# Redesigning a minibinder against a bacterial peptidoglycan-associated protein

The binder covered an exposed β-strand edge on a bacterial peptidoglycan-associated protein, along with the charged helix and loops around it. All structures and binding outcomes here were computed, and none was measured.

Target sequence: MPEASTSAEISESAETEKTGRTASEERERLLREEALKEVQVFETRNIHFEFDRYDLGAEARTILDELGTWLLENRDFGVVIEGHCDERGTDEYNLALGERRAKAARDYLVAMGVGAGRVGTISYGEERPLDPGNNEEAWAKNRRAEFVIKGR

Starting 93-residue binder: ERDRKNRPVIDVTVGKDDDDDDDYIYFHVRIRRPDGKAAMLRFDMGDPEDAEEVKEEAEEFMRENGADEEQIKEAKKQMREIAKEHGFDLEDD

Computed backbone of the complex, before any changes:
Amino acid sequence: MPEASTSAEISESAETEKTGRTASEERERLLREEALKEVQVFETRNIHFEFDRYDLGAEARTILDELGTWLLENRDFGVVIEGHCDERGTDEYNLALGERRAKAARDYLVAMGVGAGRVGTISYGEERPLDPGNNEEAWAKNRRAEFVIKGR
Amino acid sequence: ERDRKNRPVIDVTVGKDDDDDDDYIYFHVRIRRPDGKAAMLRFDMGDPEDAEEVKEEAEEFMRENGADEEQIKEAKKQMREIAKEHGFDLEDD
Repeated sequence: MPEASTSAEISESAETEKTGRTASEERERLLREEALKEVQVFETRNIHFEFDRYDLGAEARTILDELGTWLLENRDFGVVIEGHCDERGTDEYNLALGERRAKAARDYLVAMGVGAGRVGTISYGEERPLDPGNNEEAWAKNRRAEFVIKGR
Repeated sequence: ERDRKNRPVIDVTVGKDDDDDDDYIYFHVRIRRPDGKAAMLRFDMGDPEDAEEVKEEAEEFMRENGADEEQIKEAKKQMREIAKEHGFDLEDD
């Protein structure tokens, strides 16, 4: 009965062609869709800094631990970290401070084992406030780093 | 003419760590727009296999900050020349 085995293999091949995807390809598609949903979670969790500081607090380190773990599990993604400042100080000073804030977060992720080429930084200085108000509540929101996840 | 007056100014520079690895470089792409606003992108070239993604991210950054395609092409050419000078081989497109 060796011909029955051949017929079964041909039938399986035909079914695969009818669906347009193998089971392995469908699994990969579903995993990527799930990862993309998780991207939105990370892109809404900014880390914050005190006035004129770029050191990472405990809450920031918790967020970075979660993001770094996710990046290590999802190697098809990278991240760009955007550093921001409140409006106090010169434009040039704040461009540099935003860079230091973004670099602090980047260095944390690299120390966790995320490849350096997967982590870029941008500084916008004071030019992209979340809240343009001229008060401490607004400034505290603006002293931040944001995460933009990139598919690769 | 008028487009040139309203274009951002783009500076591409390179830095290296004090480490012993002469193949490791940083690119800084700084953009200053006509309204005076500025942004700066930094990329570490830790792995040559990331070169295409670095080019794509730099292009996106420049477009988001007002660079036209001619400026982007010039900046990418500068990045390739700097990388080659330091032993990296960024692919020509």

The binder's third strand paired with the target's exposed strand through backbone hydrogen bonds, M40 to target S123 and R42 to target T121. Its first helix approached target K150 and R152. Each design was compared with the reference, the best design up to that point, beginning with this starting binder.

## 1. A38L/M40A/L41R

A38L/M40A/L41R scored far below the reference. In the binder's third strand, A38 had grazed target L95 and Y124, M40 had rested against target E99, and L41 against target I122. The variant could not be placed reliably on the target, leaving each substitution's share unknown.

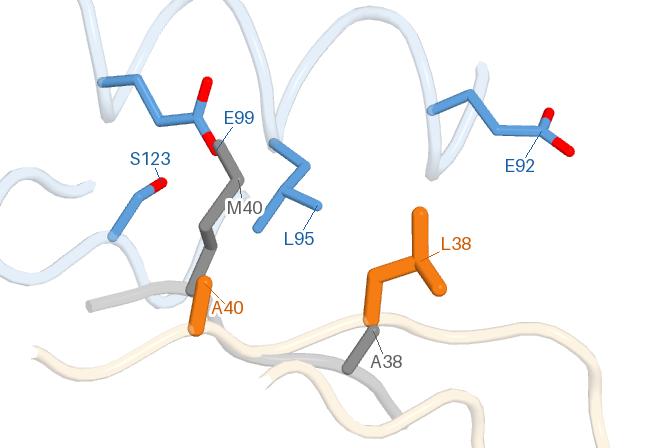
Binder substitutions M40A and A38L are shown near target E92, L95, E99 and S123, with old side chains gray, new ones orange and target residues blue. Each close-up shows one of several predicted models, with close polar atoms joined by dashes; the text goes by what most predictions agree on, which may be fewer bonds.

## 2. R32E/E57D/E64I

With R32E/E57D/E64I, predicted affinity was essentially unchanged. Reversing the charge at binder position 32, in the second strand, removed a salt bridge to target E92. In the first helix, D57 formed one with target R152, which E57 had only brushed, while position 64 remained peripheral. Loss and gain may have cancelled.

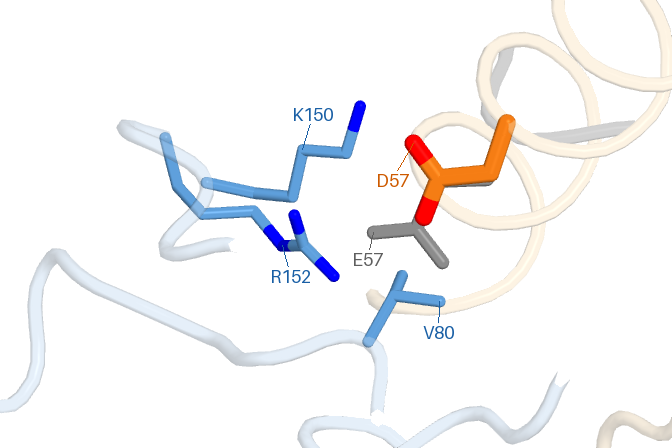
Binder E57D is shown with target V80, K150 and R152.

## 3. A51M/E57D/E60D

A51M/E57D/E60D scored level with the reference. All three lay in the binder's first helix, where position 51 made no lasting target contact as either residue. D57 again paired with target R152, and D60 preserved the salt bridge to target K150. Shorter acids apparently still reached these flexible basic side chains.

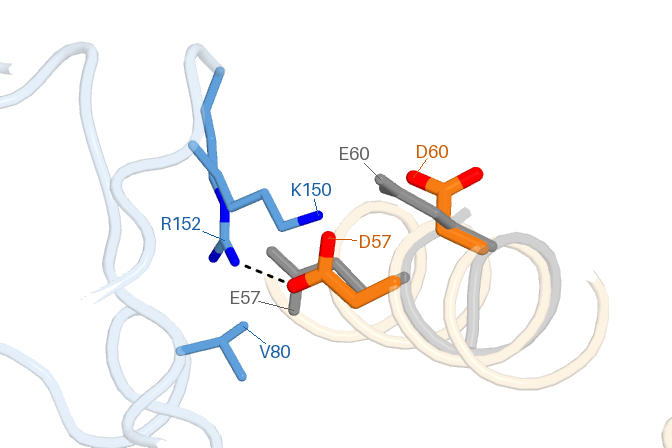
Binder E57D and E60D are shown beside target V80, K150 and R152.

## 4. L41K

L41K sharply decreased predicted affinity. Leucine had made a hydrophobic contact with target I122, between the two strand-pairing residues, and with lysine no dependable binding arrangement emerged. Placing a charge against this nonpolar side chain probably cost hydration without supplying a partner.

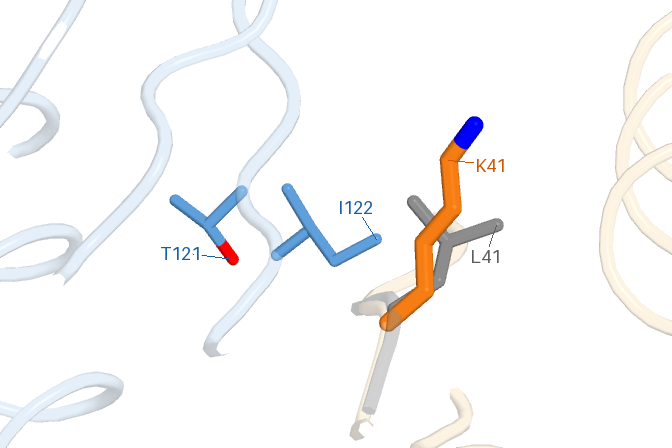
Binder L41K is shown with target T121 and I122.

## 5. A39H/F61L/E64I

A39H/F61L/E64I was expected to hurt binding badly. Binder A39 had sat against target Y124, and F61 had reached from the first helix to target I122. The variant's placement was uncertain. Since E64I had been tolerated in design 2, crowding at position 39 or loss of the ring at 61 seemed likelier causes.

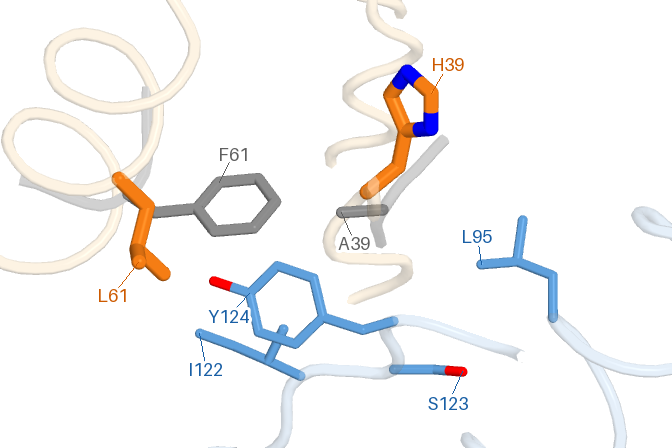
Binder A39H and F61L are shown near target L95, I122, S123 and Y124, with the variant overlaid on the earlier design's pose.

## 6. E57G

E57G scored below the reference. The glutamate had lightly touched target V80, K150 and R152, whereas glycine kept no persistent contact. Unlike the aspartate tried earlier, glycine removed the negative charge near two basic residues, and it may also have loosened the binder's helix.

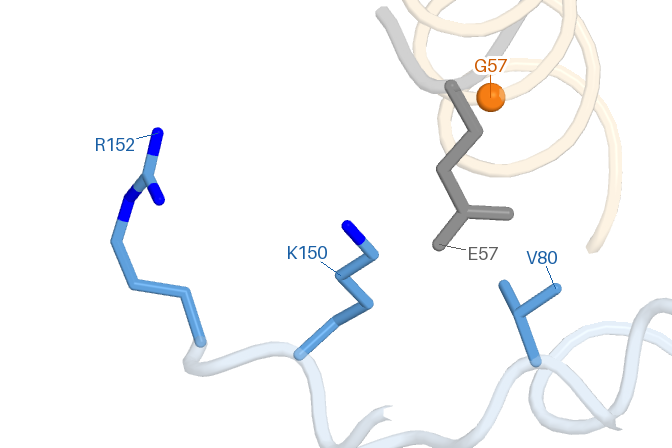
Binder E57G is shown facing target V80, K150 and R152.

## 7. K37Y/E53Y/E64D

Predicted affinity increased with K37Y/E53Y/E64D, which became the reference. In the binder's third strand, Y37 kept the lysine's contact with target E127 and added a hydrogen bond to target R128. In the first helix, Y53 lay against both target K150 and R152, where glutamate had packed only against R152. Aromatic rings generally suit such long, basic side chains. D64 merely skimmed target R128.

Elsewhere, binder A38 gained a backbone hydrogen bond to target E127, and binder R33 was no longer close to the like-charged target R128. No single substitution could be credited.

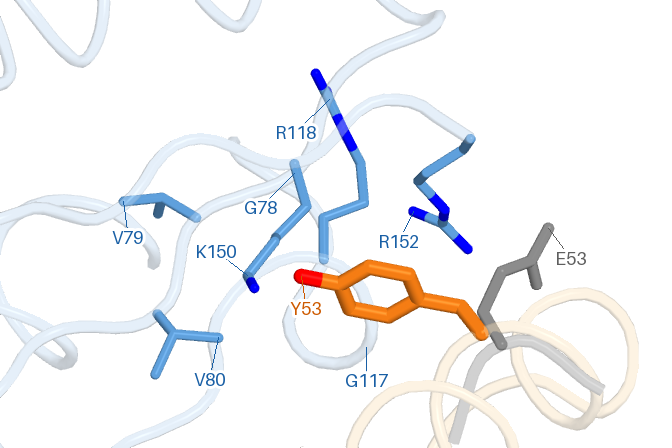
Binder E53Y is shown among target G78, V79, V80, G117, R118, K150 and R152.

## 8. Y37M/A39R/R42I

Y37M/A39R/R42I scored far below the reference, with no trustworthy bound model. Methionine lacked the hydroxyl available to Y37, and arginine added bulk where A39 met target Y124. Isoleucine could not reproduce R42's salt bridge with target E99. Any of these third-strand changes could have contributed.

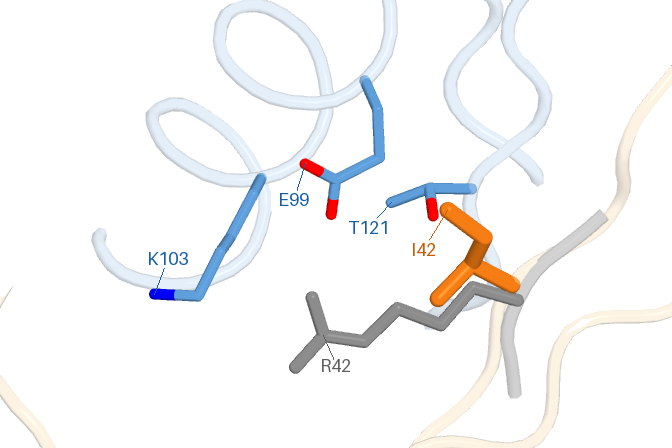
Binder R42I is shown with target E99, K103 and T121.

## 9. M40A

M40A was expected to help binding and was carried forward. Alanine gave up methionine's packing against target E99 but retained the backbone hydrogen bond with target S123. Binder H28 now hydrogen-bonded to E99, while binder R42 lost its salt bridge there. The smaller side chain may have let the second strand approach the target helix. In hindsight, M40A was an unlikely cause of the drop in design 1.

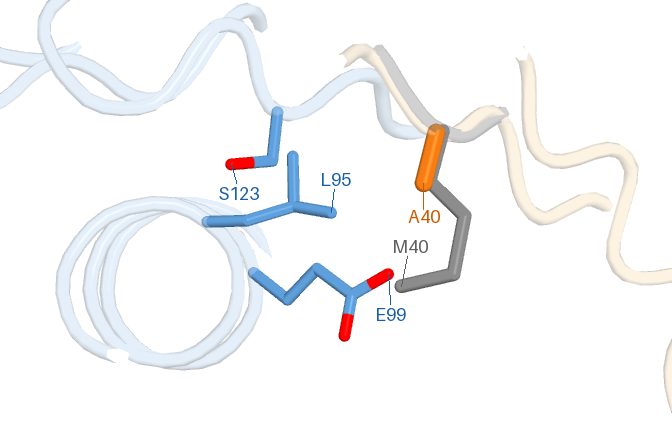
Binder M40A is shown beside target L95, E99 and S123.

## 10. D17E

D17E left predicted affinity about where it was. Both acids formed a salt bridge from a binder loop to target K103, suggesting that the loop could accommodate the extra methylene.

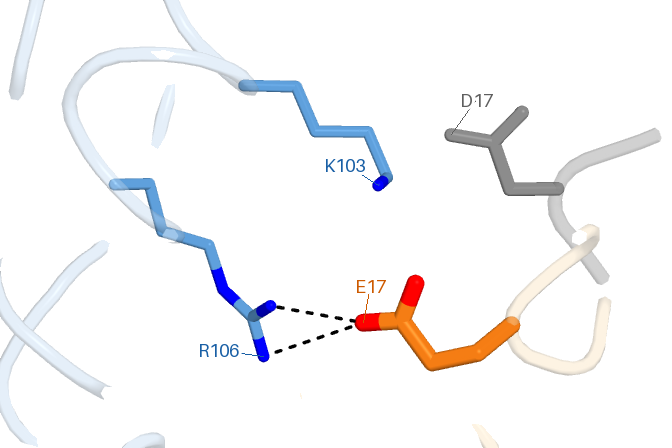
Binder D17E is shown near target K103 and R106, with the old binder overlaid on the new pose.

## 11. D20F/R30P/F61I

Predicted affinity decreased greatly with D20F/R30P/F61I. F20 gave a previously unengaged loop position a contact with target D107, but P30 lost the salt bridge to target E92. I61 leaned on target V80 instead of I122, and binder E57 lost a salt bridge to target K150. Proline, which lacks a backbone NH, may also have disrupted the second strand, though these effects were not separated.

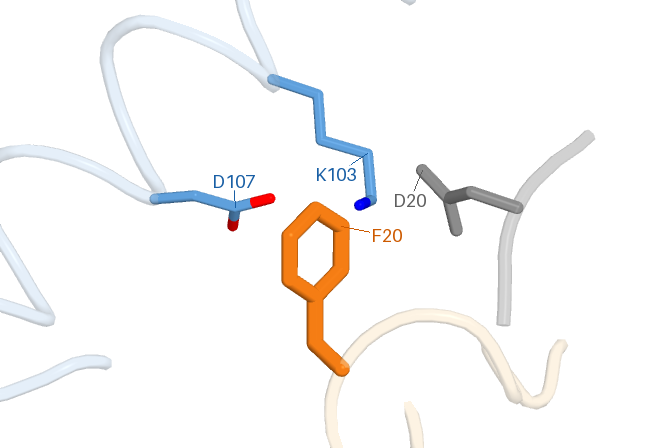
Binder D20F is shown near target K103 and D107, with the old binder overlaid on the new pose.

## 12. G36A/A39F/E60D

G36A/A39F/E60D scored far below the reference. Binder G36 had been just within reach of target D91 and E127, A39 had met target Y124, and E60 had paired with target K150. No convincing complex was obtained. E60D had been tolerated in design 3, pointing toward the two third-strand changes. Enlargement of A39 had again accompanied a steep drop, although never alone.

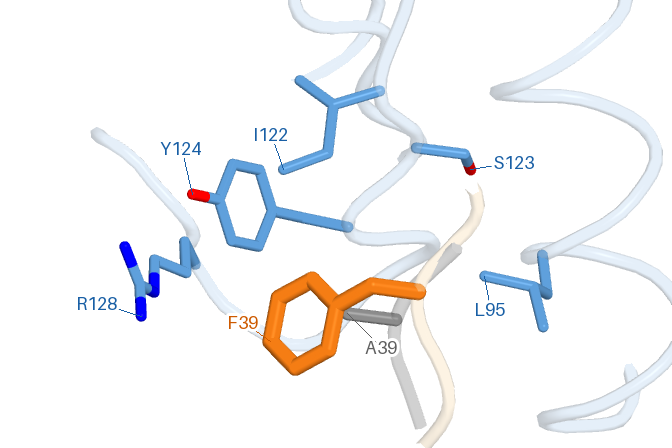
Binder A39F is shown with target L95, I122, S123, Y124 and R128.

## 13. Y37K

Y37K, a return to the starting residue, made no appreciable difference to predicted affinity, and Y37 was retained. Lysine still rested on target E127 but lost the hydrogen bond to target R128, and binder R33 again approached that arginine. The tyrosine therefore appeared dispensable, hinting that E53Y or E64D mattered more in design 7.

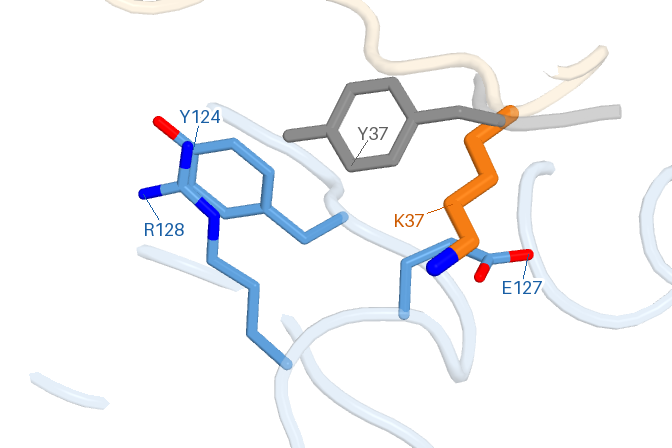
Binder Y37K is shown with target Y124, E127 and R128.

## 14. L41R

L41R was expected to hurt binding severely. Arginine still touched target I122 and also reached target V80, but the binder's first helix lost two contacts, D50 with target G117 and E57 with target K150. A long, charged residue on this nonpolar patch may have displaced the helix. This substitution could by itself have accounted for design 1.

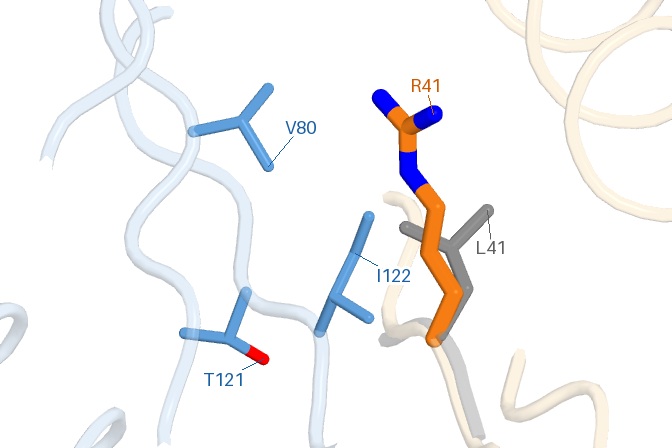
Binder L41R is shown against target V80, T121 and I122.

## 15. F43E

F43E scored above the reference and replaced it. This third-strand phenylalanine had contacted target G120 in the starting binder but by now had no stable partner. Glutamate only grazed target V80 and G120, while neighboring binder R42 recovered its packing and salt bridge with target E99. The benefit may have been indirect, as the glutamate's own contacts did not explain it.

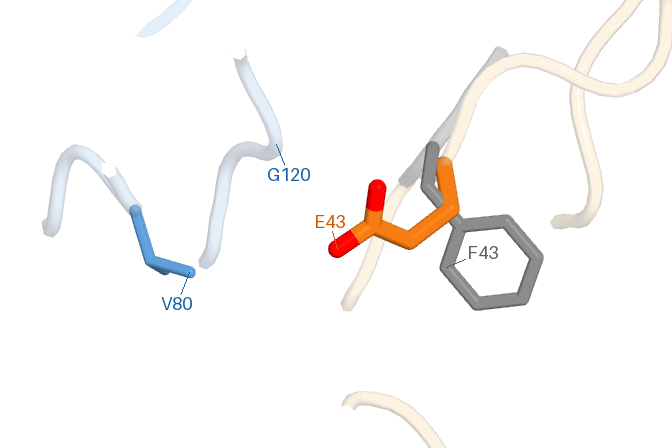
Binder F43E is shown near target V80 and G120.

## 16. L41Y

L41Y decreased predicted affinity, and leucine was kept. Tyrosine maintained contact with target I122, and binder E43 settled against target V119 and G120. However, binder R42 lost its salt bridge to target E99 and came near the like-charged target R106. The larger ring probably shifted the strand. Like lysine and arginine, it was both longer and more polar than leucine.

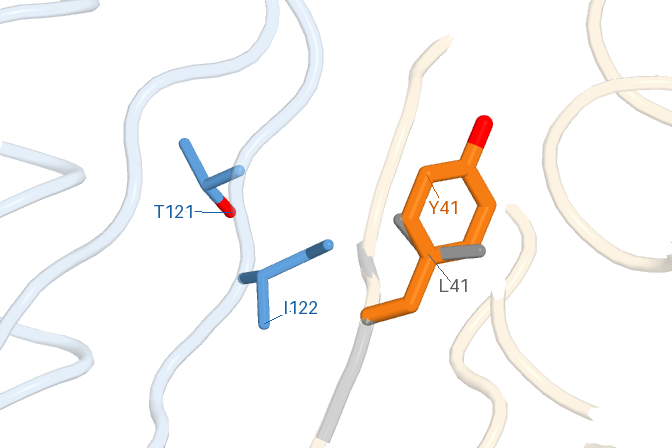
Binder L41Y is shown with target T121 and I122.

## What the target wants from a binder

The best design was design 15, carrying K37Y/M40A/F43E/E53Y/E64D. It scored far above the starting binder, and its interface was predicted with confidence.

Its sequence: ERDRKNRPVIDVTVGKDDDDDDDYIYFHVRIRRPDGYAAALREDMGDPEDAEYVKEEAEEFMRDNGADEEQIKEAKKQMREIAKEHGFDLEDD

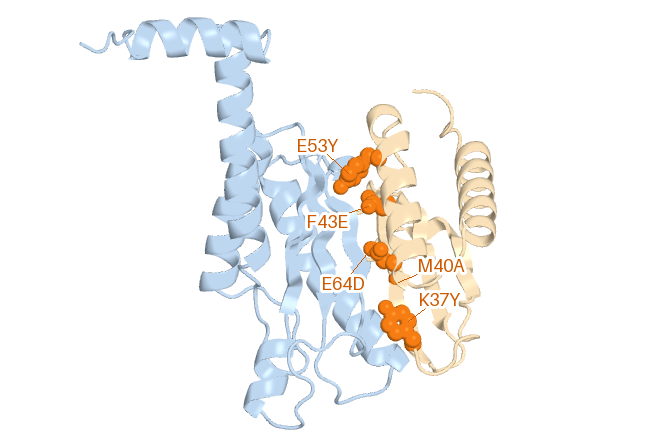
The whole final complex is shown with the target pale blue, the binder pale orange and side chains that differ from the start as orange spheres.

The predictions favored a binder strand paired with target T121 and S123, with compact side chains at its center. L41 on target I122 had the clearest support, and alanine was preferred to methionine at binder position 40. A39 against target Y124 and F61 against target I122 also looked worth keeping, although both were changed only in combinations.

Around this core, the models favored polar partners: binder H28 and R42 for target E99, and acids at binder positions 57 and 60 near target K150. Glutamate outperformed phenylalanine at position 43. Y53 against target K150 and R152 belonged to a favorable combination, while positions 17 and 37 each accepted two residues.

The predictions argued against basic or bulky residues at binder position 41 and glycine at 57, and more tentatively against enlarging A39, replacing F61 or putting proline in the second strand.